Our target is the toxin-antitoxin system antitoxin component (TIGR02293 family) from Salinibacter ruber.

Target sequence: MSQNVMAVPTQRSTETISLPSYLPASEEPATETVEAIREGLPAEVLGWLKERLGLTAEELAGVIHISRRTMSRRKKEGRLKPDESERAVRLIRLYRRAAEVLGGPEEATGWLREKNFALGGETPLQFADTEPGARRVERLLGQIEHGIPT

Starting nanobody, numbered sequentially along the chain: QVQLVESGGGLVQTGDSLRLSCAASGRTSSIYSMGWFRQAPGKERELVAAIRWSDGSTYYADFAKGRFTISRDNAKNMLYLRMSSLKPEDTAVYYCAANGLKVDKYPLALFAYWGQGTQVTVSS

A model of the two together, with the target as the first chain:
Amino acid sequence: MSQNVMAVPTQRSTETISLPSYLPASEEPATETVEAIREGLPAEVLGWLKERLGLTAEELAGVIHISRRTMSRRKKEGRLKPDESERAVRLIRLYRRAAEVLGGPEEATGWLREKNFALGGETPLQFADTEPGARRVERLLGQIEHGIPT
Amino acid sequence: QVQLVESGGGLVQTGDSLRLSCAASGRTSSIYSMGWFRQAPGKERELVAAIRWSDGSTYYADFAKGRFTISRDNAKNMLYLRMSSLKPEDTAVYYCAANGLKVDKYPLALFAYWGQGTQVTVSS
């Protein structure tokens, strides 16, 4: 370990987020992600999302647009529908990106769940319930990563 | 929850100095960094200066370097902005903002807590 660094970085190391085995570790190859969505993700992804993002069933239902009754049915069936799977993948992508930019999973969940002036007072999580909203949340993370003044 | 209240704005003339204050209350132990932002009519809100709460490390926007000084008083939970050599272009509402995430960057999107703002008007 080098002892000559006067400005020891604060704990900003990027912690790797462990993904479910049925999703690729990187966004390449995109083909595997498309195939996973078309087949339908295992319903266990719902529990994974709740645990990792600290969500209630109601919050998850709102972001991925699946009623609580439908969530119960999907768990019994074992798989999500393709559209539900796409929304789950989108949320996982935002979570990964936030953890990468903000320095870890706890920082990511904190930021995603706090009201944000740049989003009109909604949380990034609430805003991510549509594709345009998710893209805007990704744009905000890019602004944070690069420190770009608006 | 952190509550922020700005004060010290007003009408001044070109070349004057002014000191803005921001009182933080609530869960102030959760503050990691604070900053001053400003918004002129018809423009986007922009960073003026920021400070890391623990060690006082500062960052300034280019237009503020040499003219503005950000400082803090941890014991009183106060943030200050001393503005000197004021120009009409500095006319804006000035906002105090706070961030609880351990991130050493200061974009608008990072800050979760905001004051109501204080008007600064610089006449010719």
């Amino acid at each position: 370990m080098s002892q000559n660094v006067m400005a020891v970085p604060t704990q900003r190391s990027t912690e790797t987020i462990s993904l479910p085995s049925y999703l690729p570790a990187s966004e390449e190859p995109a083909t595997e992600t498309v195939e996973a969505i078309r087949e339908g993700l295992p319903a266990e992804v719902l529990g994974w999302l709740k645990e990792r993002l600290g969500l209630t069933a109601e919050e998850l239902a709102g972001v991925i647009h699946i009623s609580r009754r439908t969530m119960s049915r999907r768990k019994k069936e074992g798989r999500l529908k393709p559209d539900e799977s796409e929304r789950a993948v989108r949320l996982i992508r935002l979570y990964r990106r936030a953890a990468e930019v903000l320095g870890g999973p706890e920082e990511a969940t904190g930021w995603l769940r706090e009201k944000n002036f740049a989003l009109g007072g909604e949380t990034p999580l609430q805003f991510a319930d549509t594709e345009p909203g998710a893209r805007r949340v990704e744009r905000l993370l890019g602004q944070i990563e690069h420190g770009i003044p608006t | 929850q952190v509550q922020l209240v700005e004060s010290g704005g007003g009408l001044v003339q070109t070349g004057d100095s002014l000191r803005l204050s921001c009182a933080a209350s609530g869960r102030t132990s959760s503050i990691y960094s604070m900053g001053w932002f400003r918004q002129a009519p018809g423009k986007e809100r922009e960073l003026v200066a920021a400070i890391r709460w623990s060690d006082g490390s500062t960052y300034y926007a280019d237009f503020a370097k040499g003219r503005f000084t950000i400082s803090r008083d941890n014991a009183k939970n106060m943030l200050y902005l001393r503005m000197s050599s004021l120009k009409p272009e500095d006319t804006a509402v000035y906002y105090c903002a706070a961030n609880g995430l351990k991130v050493d960057k200061y974009p608008l999107a990072l800050f979760a807590y905001w004051g109501q703002g204080t008007q600064v008007t610089v006449s010719s």

Every structure and binding effect here was computed, and none was measured.

## Mutant 1: Leu101 and Ala109

Adding Leu101 to Phe and Ala109 to Val to the binder was predicted to weaken binding. Both sat in CDR3: Leu101 rested on target Trp111, while Ala109 touched target Leu140 and Ile144 and made backbone hydrogen bonds to Trp111 and Asn116. The mutant could not be placed reliably. Crowding was plausible, but we couldn't blame either mutation alone.

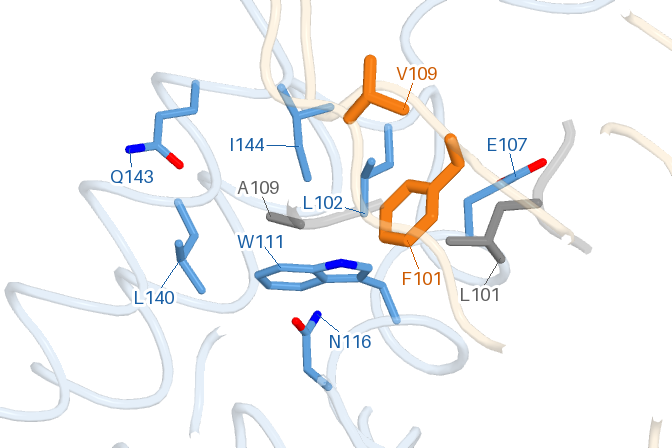
Leu101 to Phe and Ala109 to Val on the earlier pose near target Trp111, Asn116 and Ile144, with old side chains gray, new ones orange and target residues blue. Each close-up shows one of several predicted models, with close polar atoms joined by dashes; a bond that most other predictions lack is treated as absent in the text.

## Mutant 2: Leu110

When Leu110 became Phe, predicted binding went down. This CDR3 leucine only grazed target Trp111, and with the ring in its place no convincing complex emerged. So faint a contact did little to explain the loss.

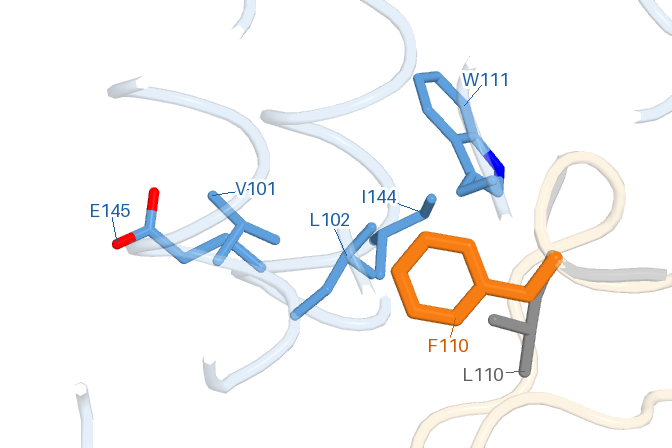
Leu110 to Phe, overlaid on the earlier pose near target Leu102, Trp111 and Ile144.

## Mutant 3: Leu101

The Leu101 to Asn mutant's affinity was estimated to be lower than that of the running best, still our starting design. Leucine had covered target Trp111, whereas asparagine left the binding mode uncertain. A small polar amide was probably a poor partner for that aromatic surface.

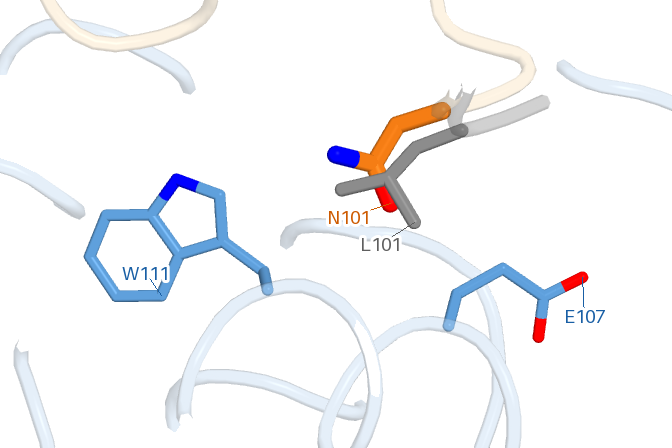
Leu101 to Asn beside target Glu107 and Trp111.

## Mutant 4: Tyr32 and Leu110

Combining Tyr32 to Arg with Leu110 to His was expected to make binding weaker. Tyr32, in CDR1, had no lasting target contact, and Leu110 merely brushed target Trp111. The mutant had no dependable placement, so the cause remained open.

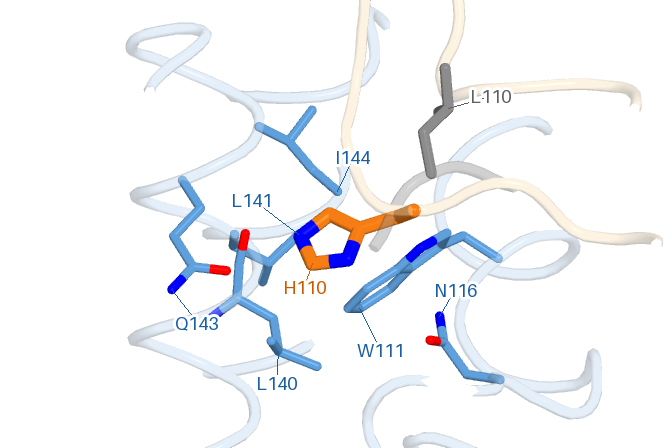
Leu110 to His, overlaid on the earlier pose near target Trp111, Leu140 and Ile144.

## Mutant 5: Lys102

With Lys102 changed to Ser, modelled binding stayed put. The CDR3 lysine had scarcely reached target Arg12. Serine made a backbone hydrogen bond to it, and binder Ala112 met target Glu114, but these contacts brought no clear advantage, and the mutation was left behind.

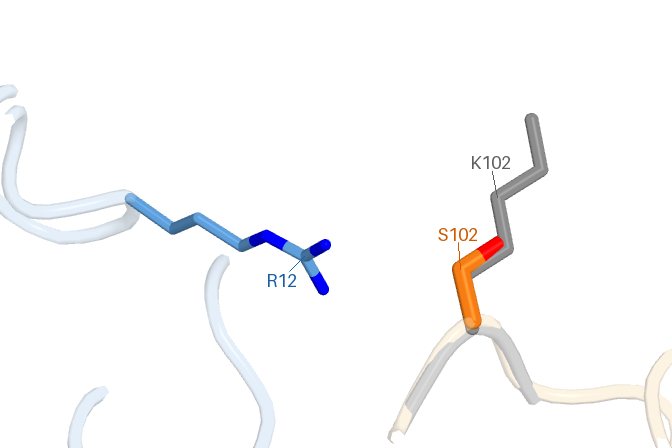
Lys102 to Ser beside target Arg12.

## Mutant 6: Val103

For Val103 to Thr, estimated affinity fell below that of the running best. This CDR3 valine lay against target Leu102, and the mutant found no well-defined fit. Threonine has nearly the same shape but swaps a methyl for a hydroxyl, which suggested that this contact needed to be nonpolar.

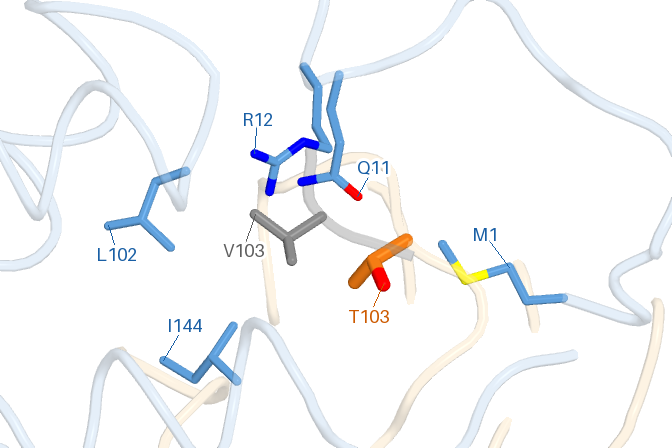
Val103 to Thr with target Arg12, Leu102 and Ile144.

## Mutant 7: Leu101

Introducing Leu101 to Tyr was predicted to tighten binding, making this the running best. Where leucine had touched only target Trp111, tyrosine reached target Leu102 and Glu107 too, and hydrogen-bonded to Glu114 and the Trp111 backbone. A ring with a hydroxyl can serve both greasy and polar neighbors. However, the binder also shifted, bringing its Lys105 against target His146 and Gly147 and its Leu110 against Ile144, so the benefit may have been spread along the loop.

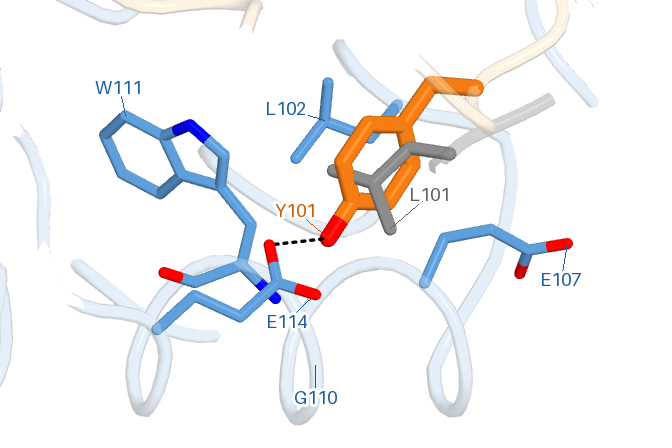
Leu101 to Tyr among target Leu102, Glu107, Trp111 and Glu114.

## Mutant 8: Pro107 and Leu108

When Pro107 became His and Leu108 became Ala, both in CDR3, computed binding went up, and the pair was carried forward. Histidine kept proline's contact with target Ile144 and added Gln143, while alanine kept target Phe117 but gave up Ala118. Binder Tyr101 traded target Leu102 for Gly110, and binder Lys105 moved onto target Ile144. Histidine's longer reach may have helped, but neither mutation was tested alone.

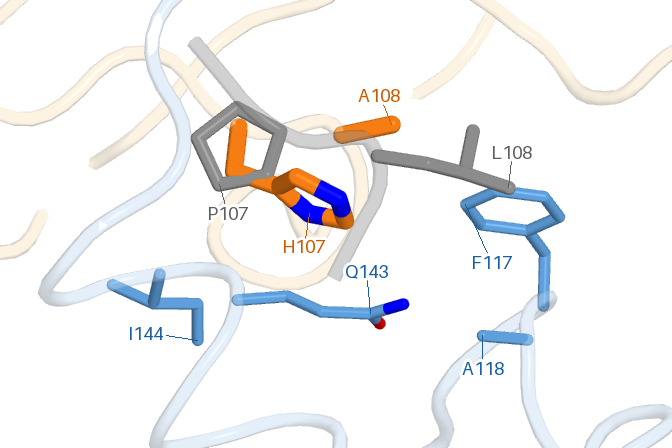
Pro107 to His and Leu108 to Ala with target Phe117, Ala118, Gln143 and Ile144.

## Mutant 9: Asp104 and Leu110

With Asp104 to Ser and Leu110 to Gln, affinity was estimated to be far lower than the running best's. In CDR3, Asp104 had lacked a steady partner, yet serine hydrogen-bonded to the backbone of target Leu102. Glutamine kept leucine's contact with target Ile144 and added Leu102 and Trp111. So why the loss? Perhaps a polar amide was costly in that greasy patch. The binder also moved, and its Tyr101 lost hydrogen bonds to the target backbone. Either mutation could have been responsible.

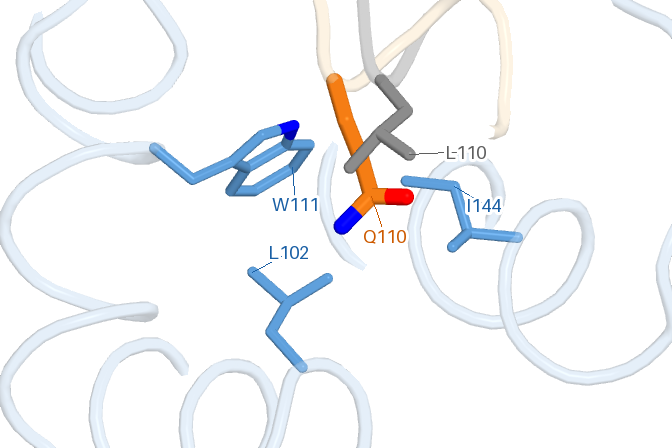
Leu110 to Gln among target Leu102, Trp111 and Ile144.

## Mutant 10: Tyr59

Adding Tyr59 to Lys was expected to make little difference to binding, and it wasn't kept. The CDR2 tyrosine skimmed target Pro149 and lysine found no regular partner, so there was probably little to lose.

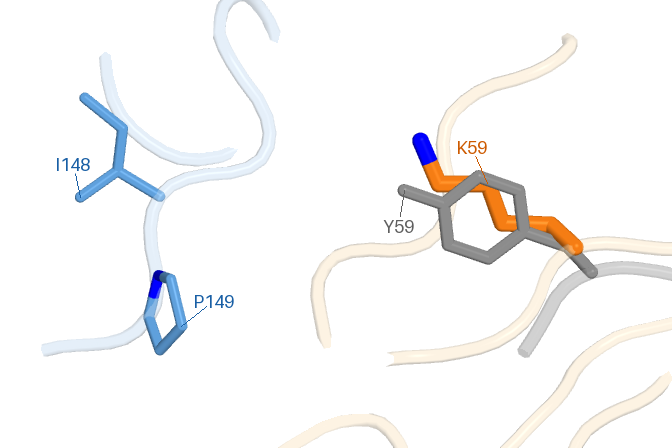
Tyr59 to Lys near target Ile148 and Pro149.

## Mutant 11: Tyr101

When Tyr101 went back to Leu, predicted binding rose sharply, giving a new running best. Leucine kept target Gly110 and Trp111 but lost tyrosine's hydrogen bonds and its contact with Glu107. The binder resettled, its Val103 reaching target Glu107 and its Lys105 reaching Val101. Remember that tyrosine had won here earlier. Binder positions 107 and 108 had since changed, so the preference apparently depended on the rest of the loop.

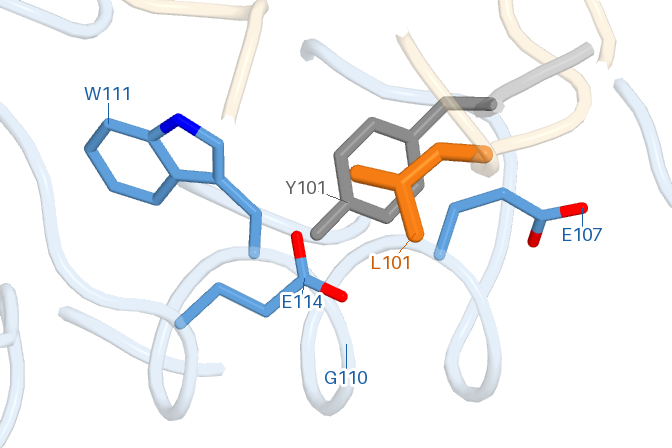
Tyr101 to Leu beside target Glu107, Gly110, Trp111 and Glu114.

## Mutant 12: Ala109

The Ala109 to Ile mutant's estimated affinity was far below that of the running best. Alanine had nestled against target Ile144, with backbone hydrogen bonds to Trp111 and Asn116, while isoleucine yielded no trustworthy complex. With the backbone held so close, there was probably no room for a branched side chain, in keeping with the earlier valine-containing mutant.

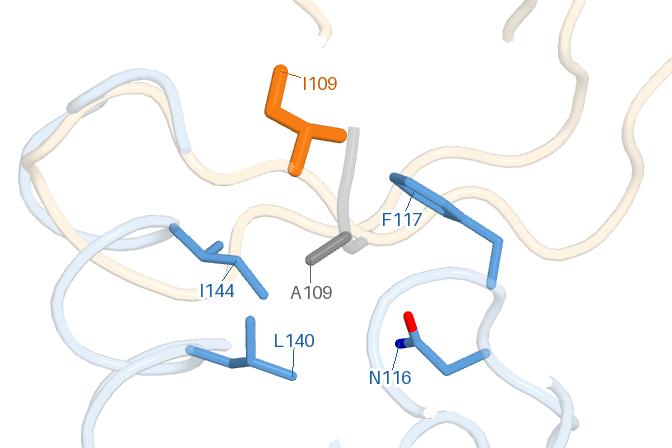
Ala109 to Ile, overlaid on the earlier pose near target Asn116, Leu140 and Ile144.

## Mutant 13: Leu110

Putting Leu110 to Phe into this binder was predicted to leave binding about the same, so leucine stayed. It had lightly touched target Leu102, Trp111 and Ile144, and phenylalanine settled against Leu102 and Ile144. This mutation had hurt the starting design; the altered loop seemed to accommodate the ring without profiting from it.

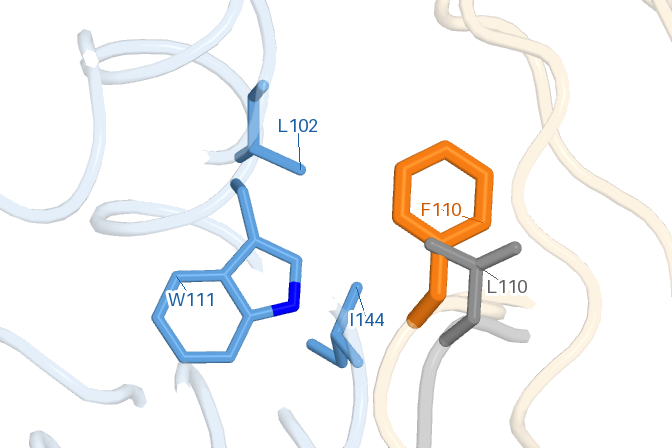
Leu110 to Phe among target Leu102, Trp111 and Ile144.

## Mutant 14: Ser57

With Ser57 changed to Arg, computed binding held level, and the running best stood. Neither residue engaged the target consistently from this CDR2 position. Binder Lys105 lost touch with target Val101, at no evident cost.

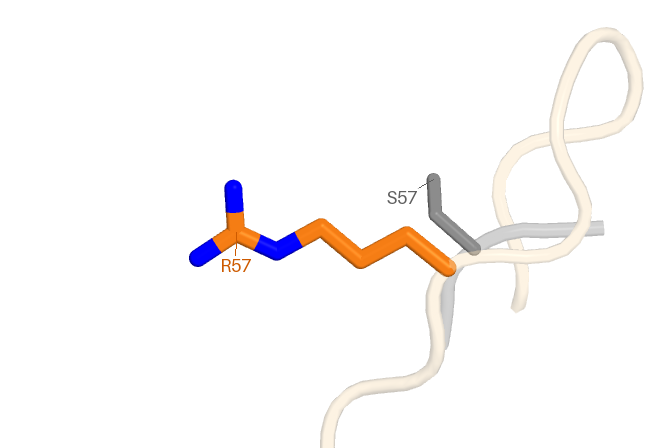
Ser57 to Arg, with no target residue close enough to draw.

## Mutant 15: Lys102 and Lys105

For Lys102 to Asp with Lys105 to Phe, affinity was estimated to be far lower than the running best's. Binder Lys102 had just reached target Glu107, and Lys105 had lain against target Val101 and Ile144. The mutant had no reliable binding mode. Aspartate may have repelled the glutamate, or a rigid ring may have fitted poorly where flexible lysine had been.

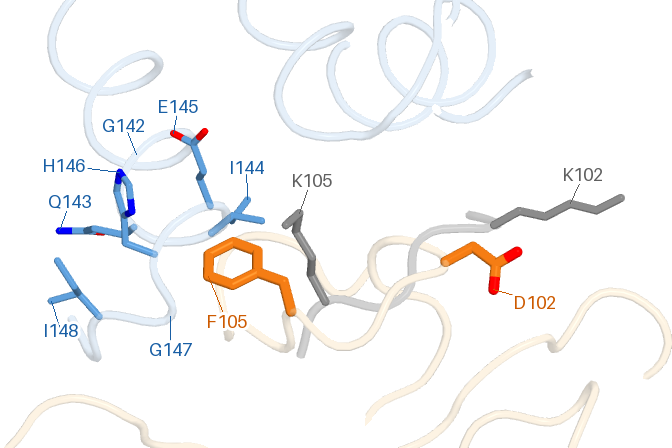
Lys102 to Asp and Lys105 to Phe, overlaid on the earlier pose near target Gly142 through Ile148.

## Mutant 16: Ala112

Adding Ala112 to Asp was predicted to make binding much weaker. This CDR3 alanine had leaned on target Glu114, so aspartate put two negative charges side by side, a likely source of repulsion. The binder shifted and its Lys105 left target Ile144, and new contacts elsewhere did not compensate.

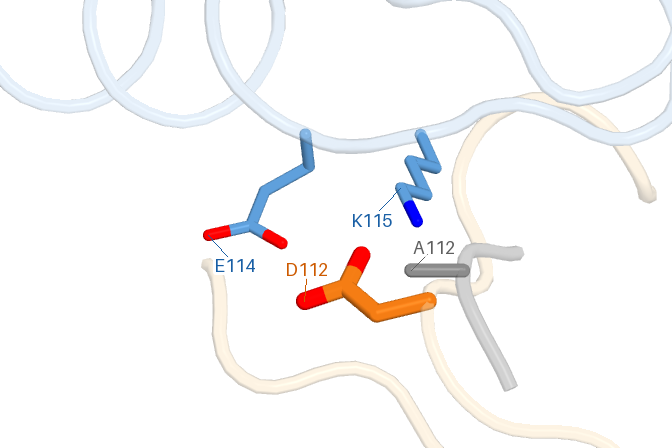
Ala112 to Asp beside target Glu114 and Lys115.

## What the predictions favored

The best design overall was mutant 11, predicted to bind far better than the start. Because position 101 had returned to leucine, it carried only Pro107 to His and Leu108 to Ala.

Final sequence: QVQLVESGGGLVQTGDSLRLSCAASGRTSSIYSMGWFRQAPGKERELVAAIRWSDGSTYYADFAKGRFTISRDNAKNMLYLRMSSLKPEDTAVYYCAANGLKVDKYHAALFAYWGQGTQVTVSS

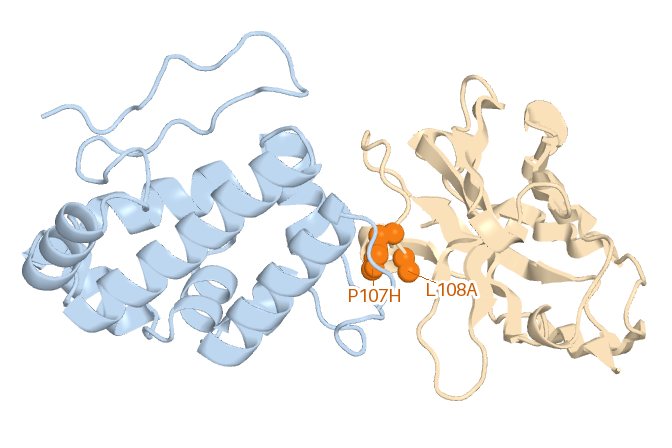
The whole final complex, with the target pale blue, the binder pale orange and side chains that differ from the start as orange spheres.

So what did this target want? In the confidently modelled final interface, CDR3 did most of the work, while framework Arg45 and Trp114 rested on target Phe117. The predictions favored His107 and Ala108 as a pair, with histidine against target Gln143 and Ile144 and alanine against Phe117. In that setting they favored nonpolar Leu101 on target Gly110 and Trp111, alongside Val103 on target Leu102 and the long, flexible Lys105 on target Val101 and Ile144. They also favored small, neutral alanines at binder positions 109, where the backbone bonded to target Trp111 and Asn116, and 112, beside target Glu114.

They argued against bulk at binder position 109, negative charge at 112 and small polar residues at 101 or 103. Polar residues at 110, aspartate at 102 and phenylalanine at 105 were suspect too, though seen only in double mutants, and the CDR2 mutations offered no predicted gain.